The target is fungal prefoldin subunit 6.

Target sequence: MTYQSKLETISKNYQKTQDELFRMLEAQQKLNSQFQENKLVQKEFSILENEAIIYKLTGPILIKQKKSEAILNVKKRLEYIETEM

Starting nanobody: QVQLVESGGGLVQAGGSLRLSCAVSGRTLSGALFGWFRQAPGKEREFVAGIRVSDGQRYVADSAKGRFTISRDNAKNSVYLQMDSLKPEDTALYYCAAIRYPALLHYVSVAFFGYWGQGTQVTVSS

Modelled complex:
């Protein structure tokens, strides 16, 4: 292995590592943002009237949901985000 | 911060068409959802259609499926509701609205929209 070839390998690995770190930082920031906003959703649900109409957005589809199901789904999402953080 | 102004309402015969416009001004939130809601006399305000800014995903309530189309023109900073095959039961005050929090994009309720226009009247005669 030539000296020049070894330098090229190190440089490529360094760049790859920097790219991976940058993606990880972006992923962590996204998880933090999702957590805070799902906490706000949880709070908004806690003050809704029981008869409030809630639709879940699933791709292009609106699915009417009971308040209790929506609250449970948000709780599960928060638990999932916490395990990933 | 966000201002919404509706236009395009009016009187139309059953089977006809109208196009509602919503001019959006001010700062647009990343991941925002814009929606059209309507309120008929004596009824609660209900969701009609929505469009997500980030990916253009569209949503239409069952009552309007196949008849109403929501769209967005980024250049004009406007949201539109094309209403076809109109029925007398579509008569209502139509509001343009924007969601208060990006995470609420998974759910829609009147309570989650924090920015509202003043409304434009649509009246469908038989």
């Amino acid at each position: 292995m030539t000296y020049q070839s070894k330098l090229e390998t190190i440089s490529k690995n360094y760049q790859k590592t920097q790219d991976e770190l940058f993606r990880m930082l972006e992923a962590q920031q996204k998880l933090n943002s999702q957590f805070q906003e799902n906490k706000l959703v949880q709070k908004e649900f806690s003050i809704l009237e029981n008869e409030a109409i809630i639709y879940k957005l699933t791709g292009p589809i609106l699915i009417k949901q009971k308040k209790s199901e929506a609250i449970l789904n948000v709780k599960k999402r928060l638990e999932y985000i916490e395990t990933e953080m | 911060q966000v201002q919404l102004v509706e236009s395009g309402g009016g009187l139309v015969q059953a089977g006809g068409s109208l196009r509602l416009s919503c001019a959006v001004s001010g700062r647009t939130l990343s991941g925002a959802l814009f929606g059209w809601f309507r309120q008929a006399p004596g009824k609660e305000r209900e969701f009609v259609a929505g469009i997500r800014v980030s990916d253009g995903q569209r949503y239409v309530a069952d009552s309007a499926k196949g008849r109403f189309t929501i769209s967005r023109d980024n250049a004009k900073n406007s949201v539109y509701l094309q209403m076809d095959s109109l029925k007398p039961e579509d008569t209502a005050l139509y509001y343009c609205a924007a969601i208060r929090y990006p995470a609420l994009l998974h759910y829609v309720s009147v309570a989650f929209f924090g920015y509202w226009g003043q409304g434009t009247q649509v009246t469908v005669s038989s």

Every structure here is computed, and every binding outcome is inferred from those models rather than measured.

What happens when the binder's CDR3 loop takes two aromatic replacements, P102Y and V108F? Predicted binding hardly moves. Y102 reaches target E37, where proline had no steady contact. F108 keeps valine's backbone hydrogen bond to target Y55 and its packing on L57, and adds packing on Y55 and L62. Elsewhere, one hydrogen bond forms and another breaks. With no net gain, the starting design remains the incumbent, the best so far and the base for the next mutant.

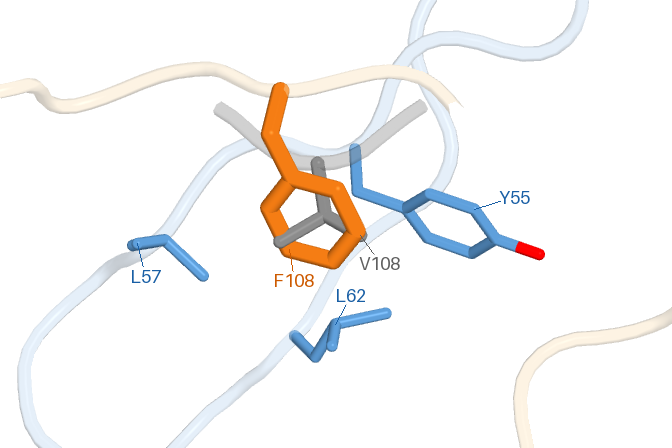
V108F is shown with the old side chain gray, the new one orange, and target Y55, L57 and L62 blue. Each close-up shows one of several predicted models, with close polar atoms joined by dashes; the text follows the consensus of the predictions, so the two can differ.

How about R100Y with L105S, also in CDR3? This mutant is predicted to bind more weakly. R100 had formed a salt bridge with target E44, while L105 only grazed target L57. The mutant has no reliable placement on the target, so neither replacement can be singled out.

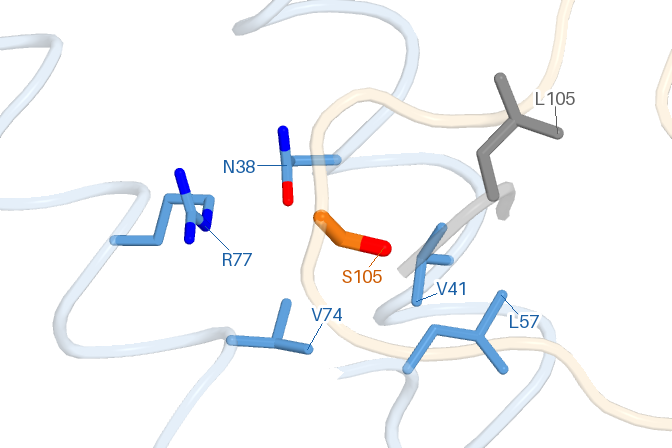
L105S is overlaid near target V41, L57 and R77.

What does a bulky tryptophan do in CDR3, as S109W? Predicted binding stays about level. Serine had hydrogen-bonded to the backbone of target I53. The binder now sits differently, with W109 pairing backbones with target L57 and resting against R77, so we cannot conclude that tryptophan fits the original site.

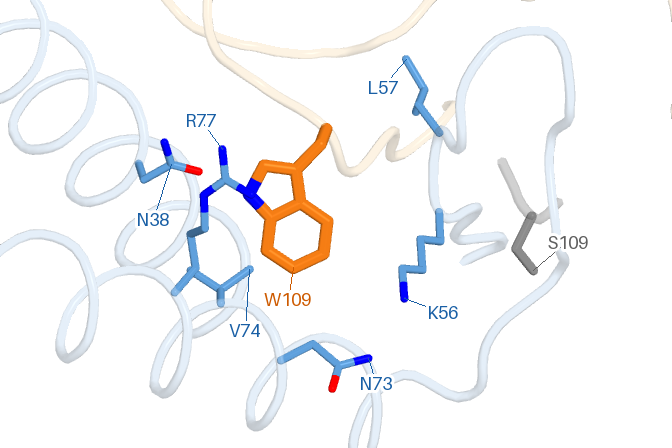
S109W appears with target K56, L57 and R77, the old binder laid onto the new pose.

Suppose H106G strips a side chain from CDR3: what follows? The mutant is expected to bind about as tightly as the incumbent. Position 106 hydrogen-bonds to target L57 backbone to backbone, and glycine keeps that bond, which probably explains the tolerance.

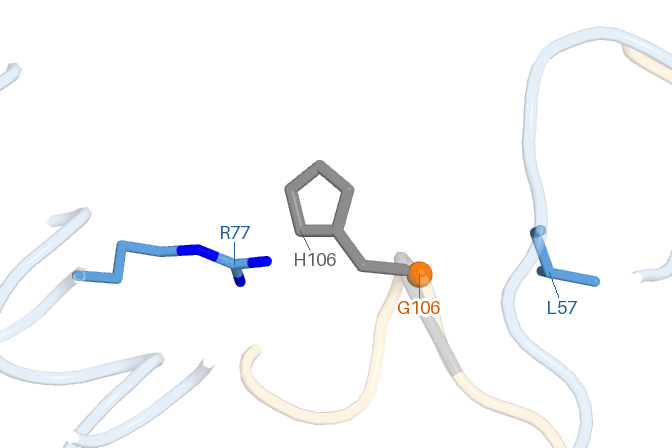
H106G is shown beside target L57 and R77.

And if CDR3 takes Y107G and S109D together? The pair is predicted to diminish binding, and no trustworthy pose emerges. Glycine removes a ring that lay against target F45, I54, K56, A70 and V74, while aspartate puts a charge where serine bonded to the target's I53 backbone. Either could be responsible.

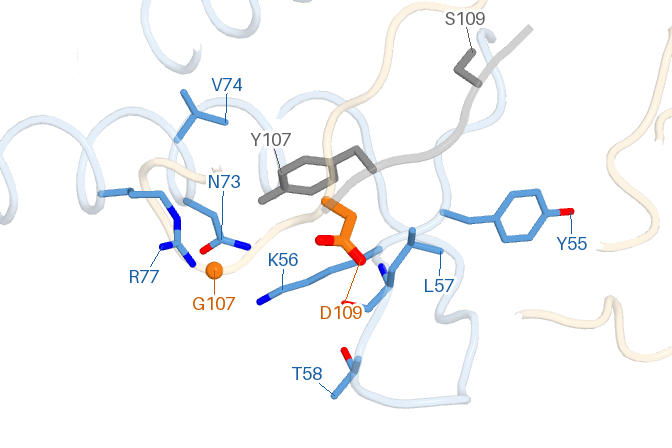
Y107G and S109D are overlaid near target Y55, K56, L57 and V74.

Where do the CDR3 replacements R100Q and L105I lead? Modelled binding is essentially unchanged. Glutamine gives up the salt bridge to target E44 and finds no steady partner, while isoleucine brushes target L57 as leucine did. The salt bridge thus looks dispensable, and its loss alone is unlikely to explain the result for R100Y with L105S.

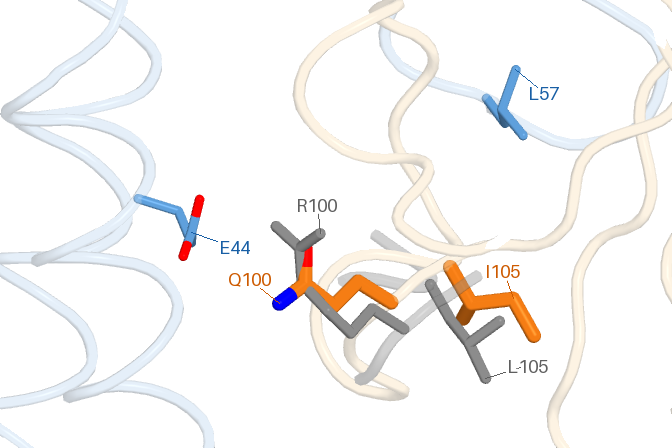
R100Q and L105I appear with target E44 and L57.

Moving to CDR2, what does Y59R do? It is predicted to diminish binding. Tyrosine had lain against target L57, P60 and L62, and the mutant cannot be placed with confidence. That nonpolar patch plausibly suits an aromatic ring better than a flexible, charged arginine.

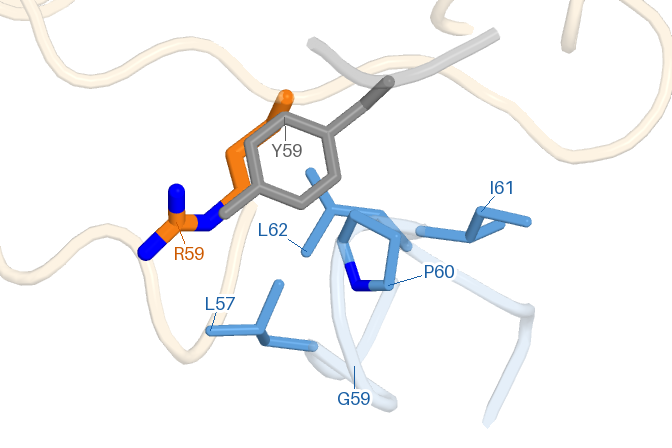
Y59R is shown with target L57, P60 and L62.

What if L33I in CDR1 accompanies Y107G? Weaker binding is predicted, with no dependable pose. L33 had only skimmed target L57, whereas Y107 spanned the target's helices and strands. Losing the ring is the likelier cause, though this mutant does not isolate it.

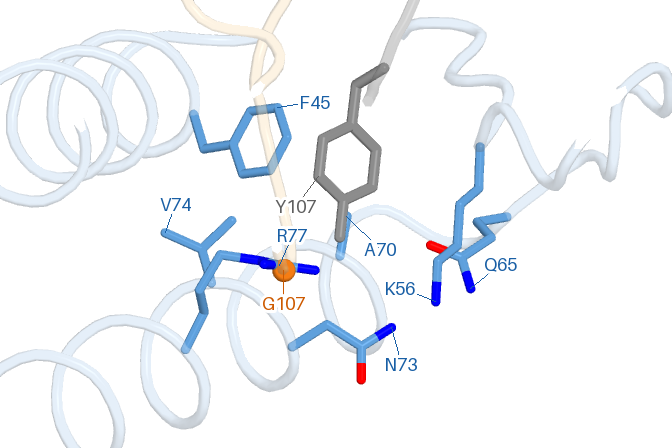
Y107G is overlaid among target F45, K56, A70 and V74.

How do two leucines fare, Q57L in CDR2 and A103L in CDR3? Together they are predicted to diminish binding. Binder Q57 had lightly touched target G59 and P60, and A103 sat against target E37. Leucine may be too bulky or greasy beside that glutamate, but the mutant's pose is too uncertain to tell.

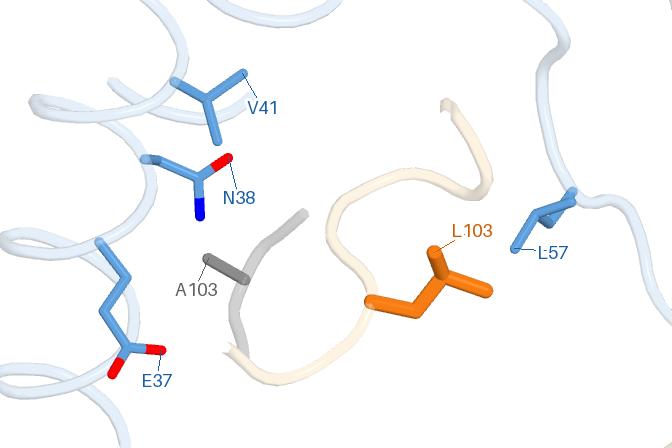
A103L is overlaid near target E37, N38 and V41.

What does S109D do on its own? This mutant is predicted to bind far more weakly, and it settles into no convincing pose. Serine's hydroxyl can donate a hydrogen bond to the backbone of target I53, whereas charged aspartate cannot and is costly to bury, which may explain the loss. The drop was smaller with Y107G alongside, which the contacts do not explain.

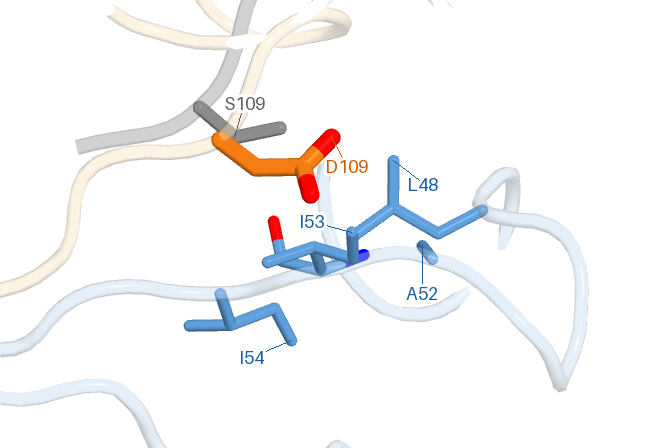
S109D is shown with target L48, A52, I53 and I54.

What should we expect from R100T and F112Y, both in CDR3? The pair is predicted to boost binding, and this mutant becomes the incumbent. F112 had packed against target E44, F45 and L48. Tyrosine retains E44 and L48 and adds a hydrogen bond to the E44 backbone. Threonine drops the salt bridge, and binder Y101 loses its packing on target L40 and E44. The new hydrogen bond is a plausible source of the gain, but the two replacements cannot be separated.

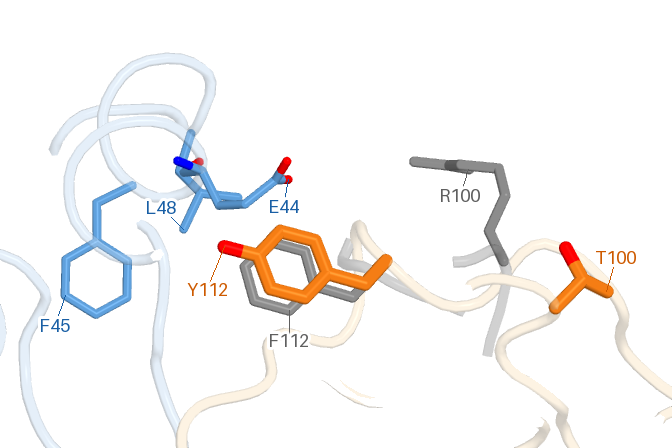
F112Y and R100T appear with target E44, F45 and L48, the old binder laid onto the new pose.

With those two carried forward, what comes of V108A in CDR3? It is predicted to diminish binding sharply, leaving the pose unresolved. Valine had paired backbones with target Y55 and leaned on L57. Alanine could make the same backbone bond, but offers less nonpolar surface and favors strands less. Since phenylalanine was tolerated here alongside P102Y, the position seems to need hydrophobic bulk.

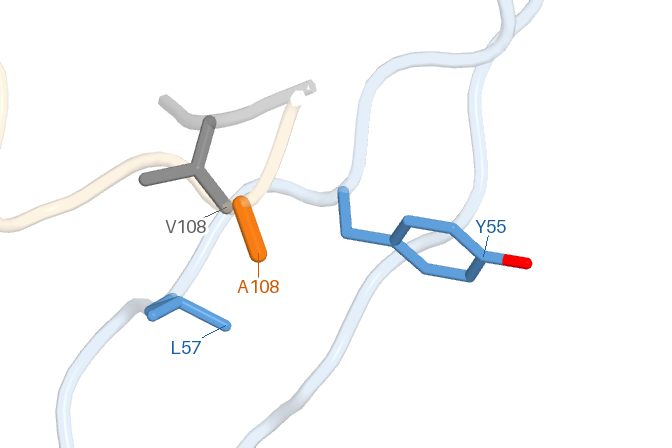
V108A is shown beside target Y55 and L57.

What about trading a greasy CDR3 side chain for a small polar one, L104S? The mutant is predicted to bind far more tightly and takes over as incumbent. In the previous incumbent, leucine simply rested against target E44. Serine hydrogen-bonds to that glutamate through both backbone and side chain, and touches target L40. Binder Y101 also gains packing on target E44 and I47, and binder H106 on target V41. A hydroxyl probably suits the carboxylate better, and its small size may let the loop settle closer.

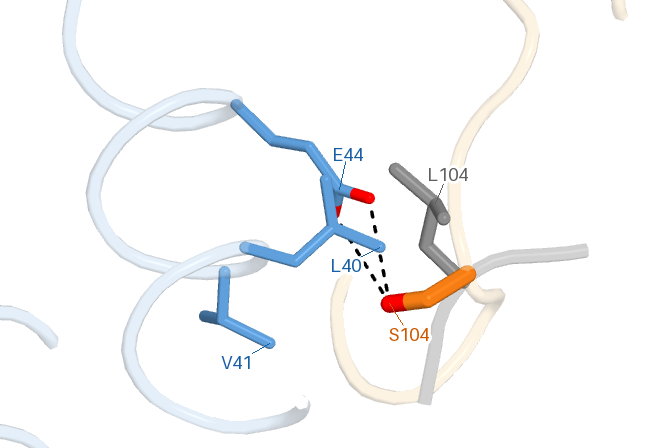
L104S appears with target L40, V41 and E44.

How does this incumbent respond to Q57K in CDR2 and Y112M in CDR3? Much weaker binding is predicted. Lysine loses glutamine's faint touch on target G59 and P60. Methionine still meets target E44, but lacks tyrosine's hydrogen bond and its packing on I47 and L48. Binder Y101 and S104 lose contacts too, and gains elsewhere do not compensate. Y112M looks the likelier cause, although Q57K may contribute.

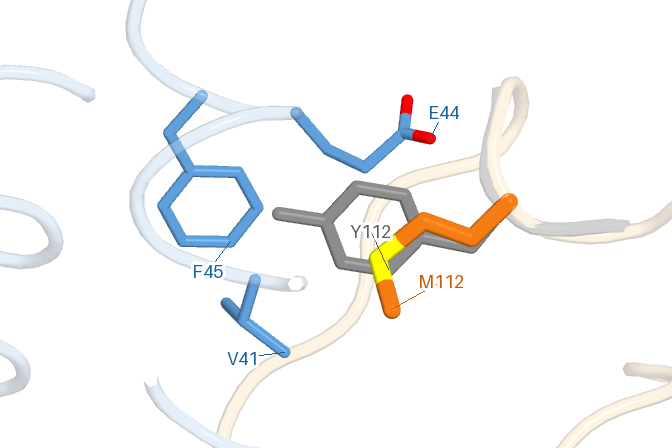
Y112M appears with target V41, E44 and F45, the old binder laid onto the new pose.

What happens when CDR3 swaps a ring for a branched chain, as Y107L? The replacement is predicted to diminish binding greatly, and the mutant has no credible pose. In the incumbent, tyrosine contacts target V41, F45, I54, K56, A70 and V74. Hydrophobicity alone seems insufficient, and the site probably needs the ring's reach and flat shape, consistent with both Y107G mutants.

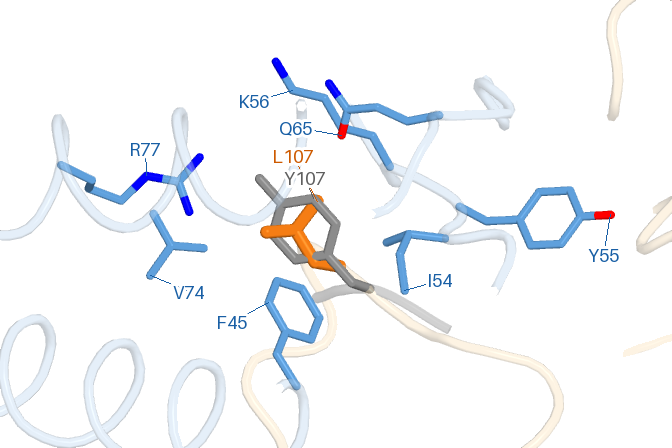
Y107L is shown among target F45, I54, K56 and V74.

And the neighboring CDR3 replacements A103G and S104N? This mutant is predicted to bind more weakly. Position 103 only grazes target E44 either way. Asparagine keeps a side-chain hydrogen bond to E44, but loses the backbone one and shifts from target L40 to V41, while binder Y101 and H106 lose some packing. The longer side chain may fit less well, or glycine may loosen the loop.

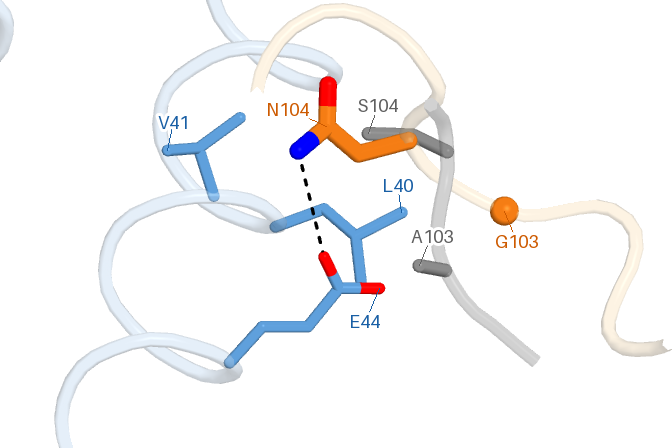
S104N and A103G appear with target L40, V41 and E44.

The best design overall carries R100T, L104S and F112Y. It is predicted to bind far more tightly than the starting nanobody, with moderate confidence in the modelled interface.

Final sequence: QVQLVESGGGLVQAGGSLRLSCAVSGRTLSGALFGWFRQAPGKEREFVAGIRVSDGQRYVADSAKGRFTISRDNAKNSVYLQMDSLKPEDTALYYCAAITYPASLHYVSVAYFGYWGQGTQVTVSS

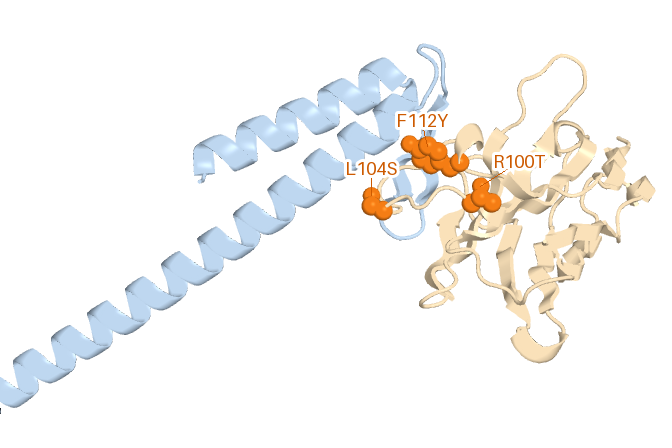
The whole complex shows the target in pale blue and the binder in pale orange, with R100T, L104S and F112Y as orange spheres.

What, then, does this target want from a binder? The predictions favor a CDR3 whose backbone at 106 and 108 pairs with target L57 and Y55, with tyrosine at 107 bridging helices and strands and a hydrophobic side chain at least as large as valine at 108. Around target E44 they favor neutral hydrogen-bonding partners: serine at 104 most clearly, and probably tyrosine at 112. Serine at 109 suits the target's I53 backbone, and tyrosine at binder position 59 covers the nonpolar patch of target L57, P60 and L62. The histidine side chain at 106 and the salt bridge from 100 appear optional. The predictions argue against shrinking 107 or 108, placing aspartate at 109 or arginine at 59, and, less certainly, giving up the ring at 112.